Nanobody variants against a lipocalin-like domain-containing protein from Prevotellaceae

Target sequence: MKRWFLSILLTLACTCTWAQNTNEPFKGHLYNKEYKVYLHINFYQNNILIPGQELFGQVAGYFGADLDSRKWIFTNVTLKDNHTAALLVTNDYGSEDLEATLTAQPDGTFVFEQGKGSTIKFAIQRKWQKMPRRLVFVKQ

Starting nanobody, numbered sequentially along the chain: QLQLVESGGGLVQAGGSMRLSCAASGSISVYLMGWHRQAPGKQRELVAAIFLQNTKYDDSVKGRFTISRDNTKNTVYLQMNSLKVEDTAVYYCARISMRTGEASYWGQGTQVTVSS

Co-folded model of the target and the binder:
């Protein structure tokens, strides 16, 4: 009897976490506190406007930083399944691009992994700061 | 380093048509690409731009010019119809910074001359 109640409680907690991420996990604002970087995304409507660059229309999203105004733009998105997206990424200077993935985790976090191409970087206090190959974001 | 090579320019009579091509040595599919022109004694000006599904045109060419691209050939096109003598210029292909609006890479240009 007690073991059955604990199993039901754990199942409900797990399904609640998965249900929130599986409905529209790739829509909103995602944040990494360690690097003070964020994602603004909508991979379902591709309706994100780049601040100050609205002339060029709507995109799937972008990767930005609190301390640098540069944006890395998600120019193409392929939804592989309900929790995995493949990305093409271009800096807003039009000089660098890369492949990447964004994966919604069971615990409600998101893993951004840089693939083939350039490394995402920002200019912080007059120094280039490269982002790690793998970054974890949380939805806000 | 990206190289951009324009072709397709030449002499054409007013009211005629011409298609310019810009062959890129690398991928263009995820970049802002554009055509600029420079008439004698004038500043170089943006004529048309393409980014993903979006296109923009200078008012002087709307309805007459069409920018397009073939990402599998890494090529940008400018279809120019109903040409006017005022369209006479050197036409340049560019990869443009979305942040600054300035070209990061230029082609060498192709001359278009519209005779009356």
């Amino acid at each position: 009897m007690k073991r059955w109640f604990l199993s039901i409680l754990l199942t409900l907690a797990c399904t609640c976490t998965w249900a929130q991420n599986t409905n529209e996990p790739f829509k909103g604002h995602l944040y990494n506190k360690e690097y003070k970087v964020y994602l603004h995304i909508n991979f379902y409507q591709n309706n994100i406007l780049i601040p100050g660059q609205e002339l060029f229309g709507q995109v799937a999203g972008y990767f930005g930083a609190d301390l640098d105004s540069r944006k890395w733009i998600f120019t193409n998105v392929t939804l592989k399944d309900n929790h995995t997206a493949a990305l093409l990424v271009t800096n807003d200077y039009g000089s660098e691009d890369l492949e990447a993935t964004l994966t919604a985790q069971p615990d409600g976090t998101f893993v951004f992994e840089q693939g083939k191409g350039s490394t995402i970087k920002f200019a912080i206090q007059r120094k280039w700061q490269k982002m790690p190959r793998r970054l974890v974001f949380v939805k806000q | 380093q990206l190289q951009l090579v324009e072709s397709g320019g030449g002499l054409v009579q007013a009211g005629g048509s011409m298609r310019l091509s810009c062959a890129a040595s690398g991928s263009i599919s995820v970049y802002l690409m554009g055509w600029h022109r420079q008439a004698p004694g004038k500043q170089r000006e943006l004529v048309a731009a393409i980014f993903l599904q979006n296109t923009k045109y200078d008012d002087s060419v709307k309805g007459r010019f069409t920018i397009s691209r073939d990402n599998t050939k890494n090529t940008v096109y400018l279809q120019m119809n109903s040409l006017k003598v005022e369209d006479t210029a050197v036409y340049y292909c560019a990869r443009i910074s979305m942040r600054t609006g300035e070209a990061s890479y230029w082609g060498q240009g192709t001359q278009v001359t519209v005779s009356s």

All structures and changes in binding were computed, and none was checked by experiment.

1. Leucine in place of Arg99, in the nanobody's CDR3, was predicted to be severely damaging. The arginine had formed a salt bridge with target Asp92, hydrogen bonded to target Ser69 and Tyr93, and rested against target Arg70. The leucine variant could not be placed reliably, so the loss of these polar links was only a likely explanation. The starting nanobody remained the working design.

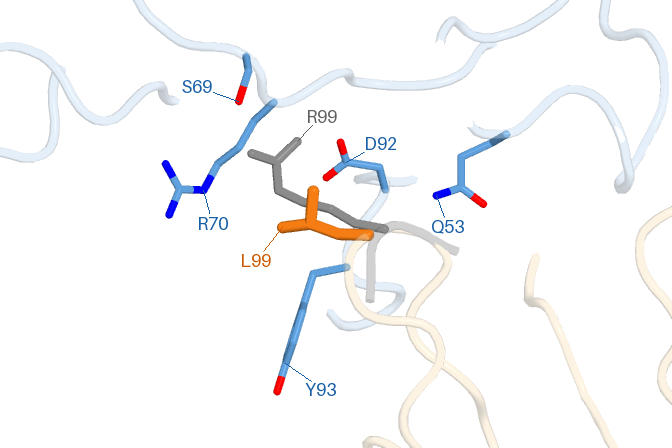
Leucine (orange) in place of Arg99 (gray), with target Ser69, Arg70, Asp92 and Tyr93 in blue. The close-ups each come from a single predicted structure, whose polar contacts are dashed; the description keeps to bonds found in a majority of the models.

2. With tryptophan in place of Leu32 in CDR1, predicted binding was weaker. Both side chains lay against target Phe56, but binder Leu52 lost its contact with target Thr75, suggesting that the bulky ring disturbed the fit nearby. Leucine stayed.

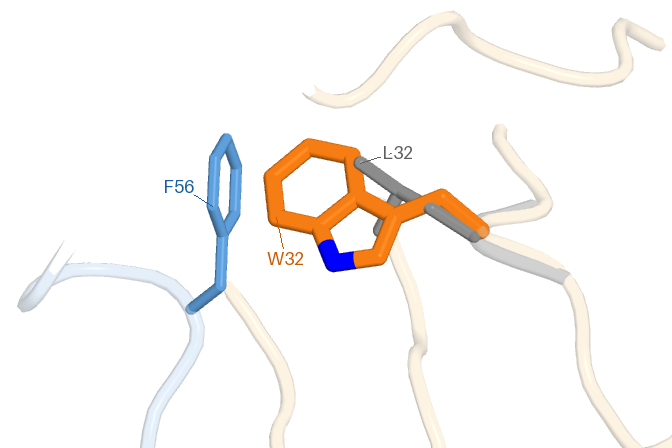
Tryptophan in place of Leu32, with target Phe56.

3. Glutamate in place of Lys56 in CDR2 was predicted to be tolerated. Either residue touched target Leu55, whose nonpolar side chain presumably had little preference between the charges. Binder Met98 also traded target Phe56 for Ile50. With no clear gain, the substitution was not kept.

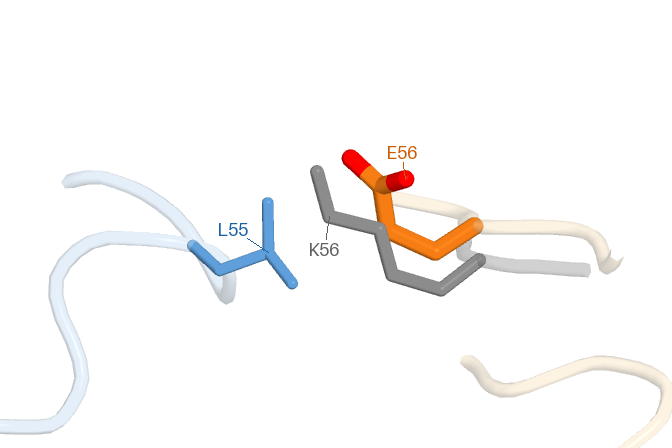
Glutamate in place of Lys56, with target Leu55.

4. Histidine in place of Arg99 left predicted binding about the same. It gave up the salt bridge and the hydrogen bonds to target Ser69, but met the same loop residues and hydrogen bonded to target Asp92 and Tyr93. A polar partner for the aspartate therefore seemed sufficient, even without an ion pair. The working design kept arginine.

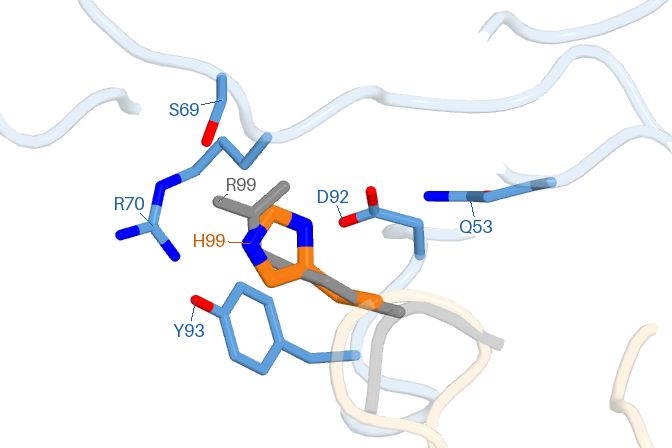
Histidine in place of Arg99, with target Ser69, Arg70, Asp92 and Tyr93.

5. Threonine in place of Asn54 in CDR2 was predicted to be advantageous. Asparagine had hydrogen bonded to the backbone of target Phe56. Threonine preserved that bond and also packed against the residue, probably because it carries both a hydroxyl and a methyl group. This variant became the working design.

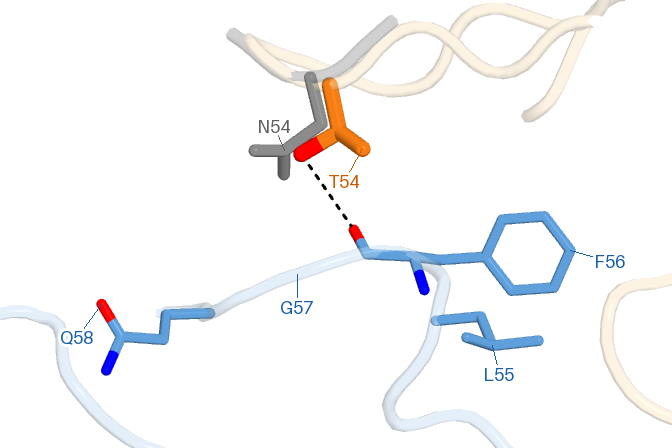
Threonine in place of Asn54, with target Leu55, Phe56, Gly57 and Gln58.

6. With asparagine in place of Val30 in CDR1 and leucine in place of Ile96 in CDR3, the nanobody was expected to be a stronger binder. Valine had touched target Thr75 and Leu88. Asparagine lost the leucine contact but added a hydrogen bond to the threonine, while its backbone still held target Thr90. Binder Leu96 grazed target Tyr93 and Gly94, where isoleucine had made no lasting contact, and binder Phe51 reached target Ile73. Neither substitution was tested alone, so the credit could not be divided. Both entered the working design.

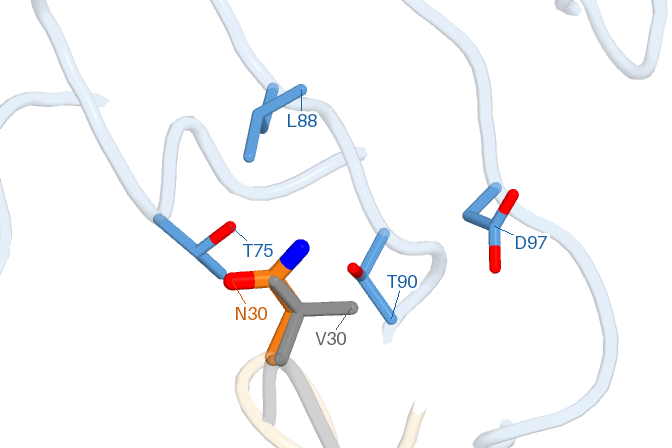
Asparagine in place of Val30, with target Thr75, Leu88 and Thr90.

7. Isoleucine in place of Asn30, together with tyrosine in place of Arg99, made predicted binding much weaker. Isoleucine lay against target Thr75, Leu88 and Asp97, but the hydrogen bonds to target Thr75 and Thr90 disappeared. Tyrosine kept arginine's packing partners without the salt bridge to target Asp92 or the hydrogen bond to target Tyr93. Either set of polar losses could have mattered, and the pair was dropped.

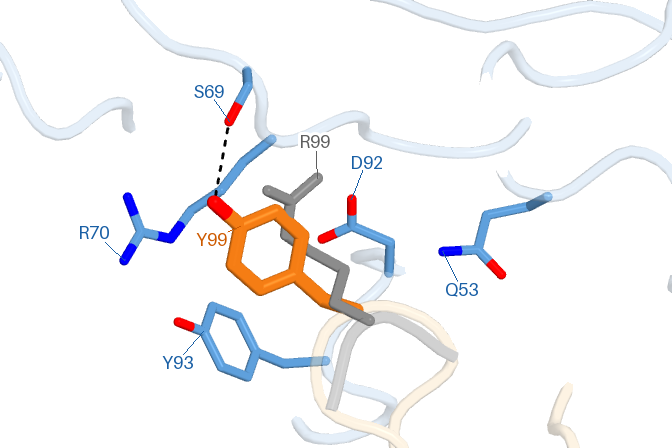
Tyrosine in place of Arg99, with target Ser69, Arg70, Asp92 and Tyr93.

8. Alanine in place of Thr54 was predicted to be damaging. It still touched target Phe56 but had no hydroxyl to bond to that residue's backbone, and binder Phe51 lost target Ile73. Taken with step 5, this suggested that the position benefited from having both packing and a hydrogen bond. Threonine was retained.

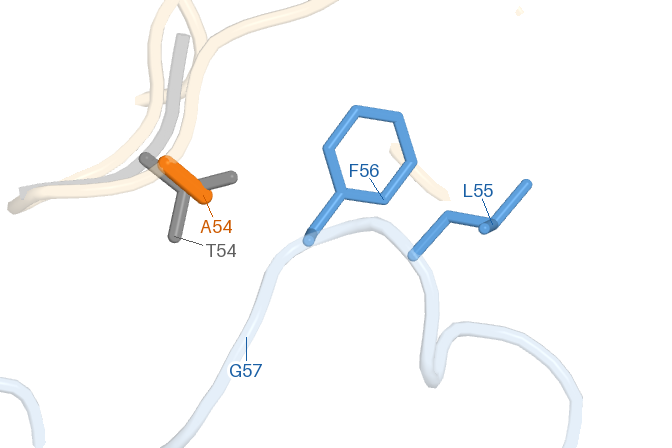
Alanine in place of Thr54, with target Leu55, Phe56 and Gly57.

9. Histidine in place of Tyr31 in CDR1 was expected to give a weaker binder. Both residues hydrogen bonded to target Asp97, but only tyrosine packed across target Thr90, Gly94 and Asp97. The backbone bond from binder Asn30 to target Thr90 also went. The larger ring apparently supplied coverage that a hydrogen bond alone could not replace, and it stayed.

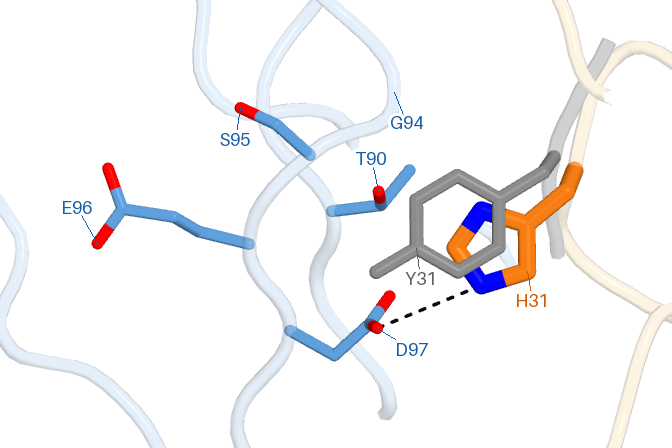
Histidine in place of Tyr31, with target Thr90, Gly94 and Asp97.

10. With leucine in place of Met98 in CDR3, predicted binding was weaker. Methionine had lain against target Gln53, Phe56 and Ile73. Leucine kept the backbone pairing with target Asp92 and gained a backbone hydrogen bond to target Gln53, but packed only against the phenylalanine. The longer, unbranched methionine probably fitted this largely nonpolar patch better, and it was kept.

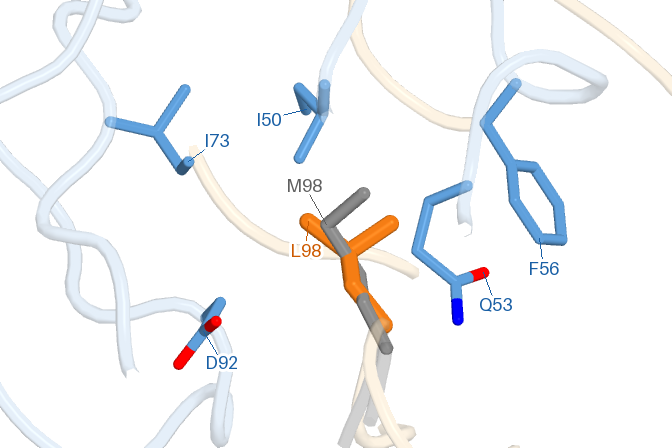
Leucine in place of Met98, with target Gln53, Phe56, Ile73 and Asp92.

11. Threonine in place of Leu52 in CDR2 was predicted to be highly damaging. Leucine had sat against target Thr75, which the shorter, more polar threonine scarcely reached. Lost nonpolar packing was a plausible cause, although that contact alone hardly explained so large an effect. The working design was unchanged.

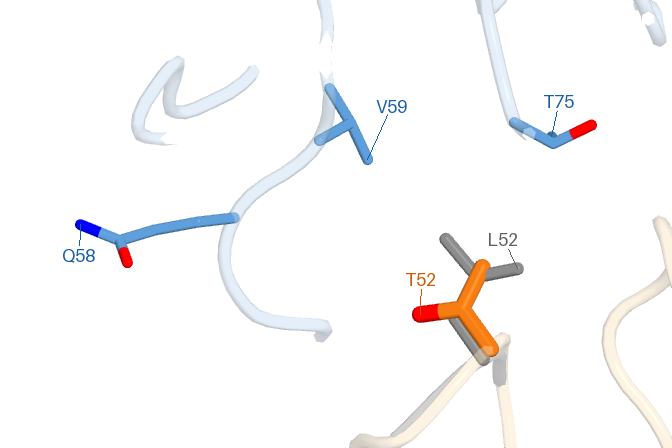
Threonine in place of Leu52, with target Gln58, Val59 and Thr75.

12. Glutamate in place of Leu52 was expected to produce a much weaker binder. No dependable bound structure emerged, so its contacts were unknown. Putting a charge where leucine had covered target Thr75 may have been costly, since a carboxylate resists losing its surrounding water. Leucine again stayed.

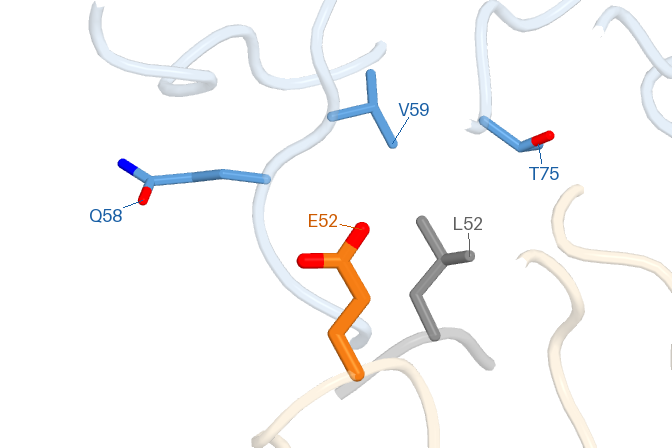
Glutamate in place of Leu52, with target Gln58, Val59 and Thr75.

13. Isoleucine in place of Thr100 in CDR3 was predicted to be tolerated, with no clear change. Threonine had only brushed target Tyr93, and isoleucine found no consistent partner. A few contacts shifted elsewhere, but this side chain appeared to contribute little. The substitution was not carried forward.

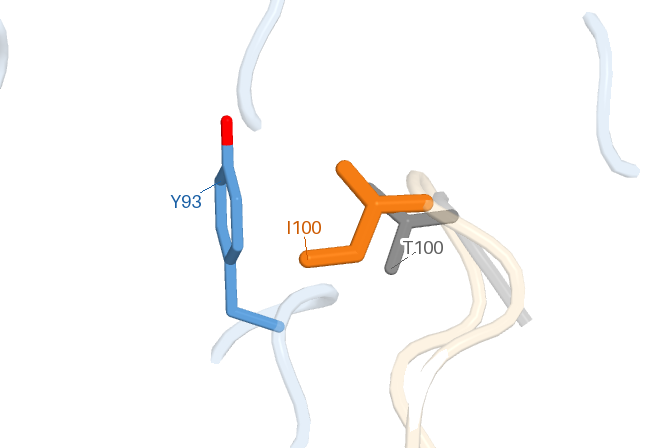
Isoleucine in place of Thr100, with target Tyr93.

14. With isoleucine in place of Phe51 in CDR2, predicted binding was far weaker. The phenyl ring had covered Ile73 and Thr75 on a target strand. The variant's placement was too uncertain to interpret, though a smaller, branched side chain may have been unable to stand in for that flat surface. Phenylalanine remained.

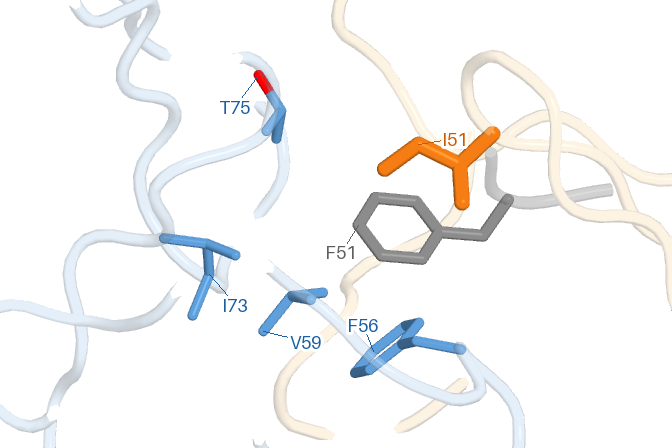
Isoleucine in place of Phe51, with target Phe56, Val59, Ile73 and Thr75.

15. Leucine in place of Arg99, now in the current working design, was again predicted to be severely damaging. This time the contacts could be read. Leucine kept the backbone pairing with target Asp92 and touched both it and target Tyr93, but the salt bridge and side-chain hydrogen bonds were gone. Binder Phe51 and Leu52 also lost strand contacts. This supported a need for a polar side chain, and arginine stayed.

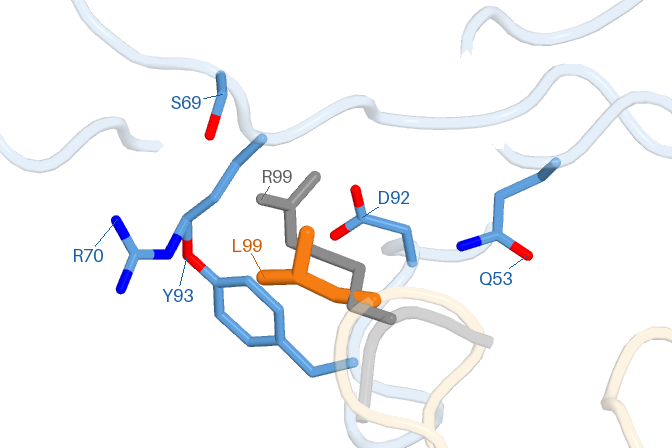
Leucine in place of Arg99, with target Ser69, Arg70, Asp92 and Tyr93.

16. Phenylalanine in place of Thr54, combined with histidine in place of Arg99, made predicted binding much weaker. Phenylalanine touched target Phe56 and Gly57 but lost the hydrogen bond to the target backbone. Histidine again hydrogen bonded to target Asp92 and Tyr93 without a salt bridge. Step 4 cast suspicion on the phenylalanine, but that step used an earlier design, so the cause was not isolated. Neither substitution was kept.

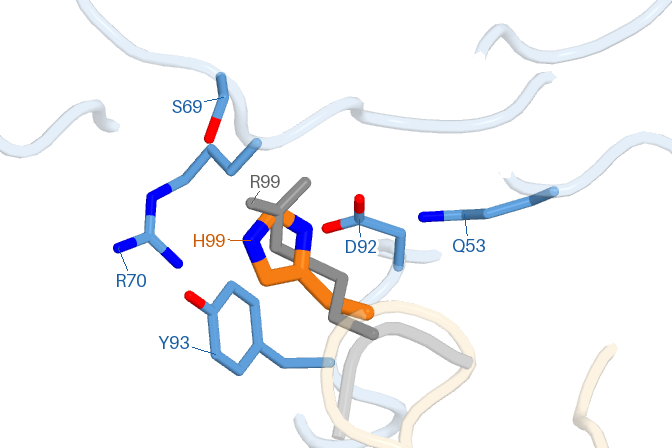
Histidine in place of Arg99, with target Ser69, Arg70, Asp92 and Tyr93.

17. Leucine in place of Ser104 in CDR3 was predicted to be advantageous. Serine had hydrogen bonded to the backbone of target Gly94, whereas leucine lay along the target loop at Tyr93, Gly94 and Ser95. Binder Ser97 gained a hydrogen bond to the backbone of target Tyr93, and binder Thr100 settled against that residue. Binder Arg99 let go of the tyrosine and came near the like charge of target Arg70. The broader packing apparently outweighed those costs, and the substitution was kept.

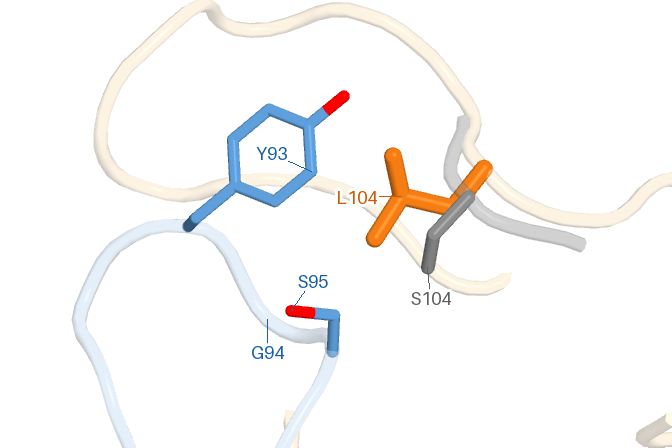
Leucine in place of Ser104, with target Tyr93, Gly94 and Ser95.

The best design of the series thus carried Asn30, Thr54, Leu96 and Leu104. It was expected to be a much stronger binder than the starting nanobody, and its interface was modelled with confidence.

Final sequence: QLQLVESGGGLVQAGGSMRLSCAASGSISNYLMGWHRQAPGKQRELVAAIFLQTTKYDDSVKGRFTISRDNTKNTVYLQMNSLKVEDTAVYYCARLSMRTGEALYWGQGTQVTVSS

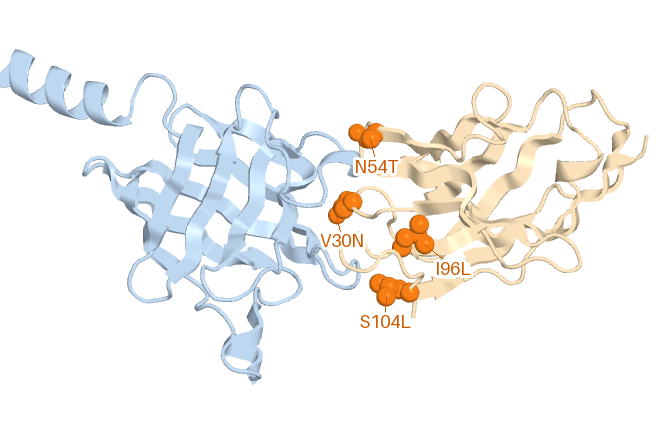
The final complex, with the target pale blue, the nanobody pale orange and the side chains that differ from the start as orange spheres.

Against the target's loop from Asp92 to Ser95, the predictions favored a side chain at binder position 99 that could bond to the aspartate: arginine, or histidine in the starting design. They also favored broad packing along that loop from binder Tyr31 and Leu104. Around target Phe56, Ile73 and Thr75, they preferred nonpolar binder residues of particular shapes, namely aromatic Phe51, flexible Met98 and leucines at 32 and 52. Binder position 54 did best with threonine, which both packed and hydrogen bonded. Binder Asn30 and Leu96 were supported only as a pair, while positions 56 and 100 each tolerated the one substitution tried.

The binder changes to avoid, by these predictions, were leucine at 99, threonine or glutamate at 52, and isoleucine at 51, along with the pairings of Ile30 with Tyr99 and Phe54 with His99. Smaller but clear predicted penalties came with more bulk at 32, a smaller ring at 31, branching at 98 and removal of the hydroxyl at 54.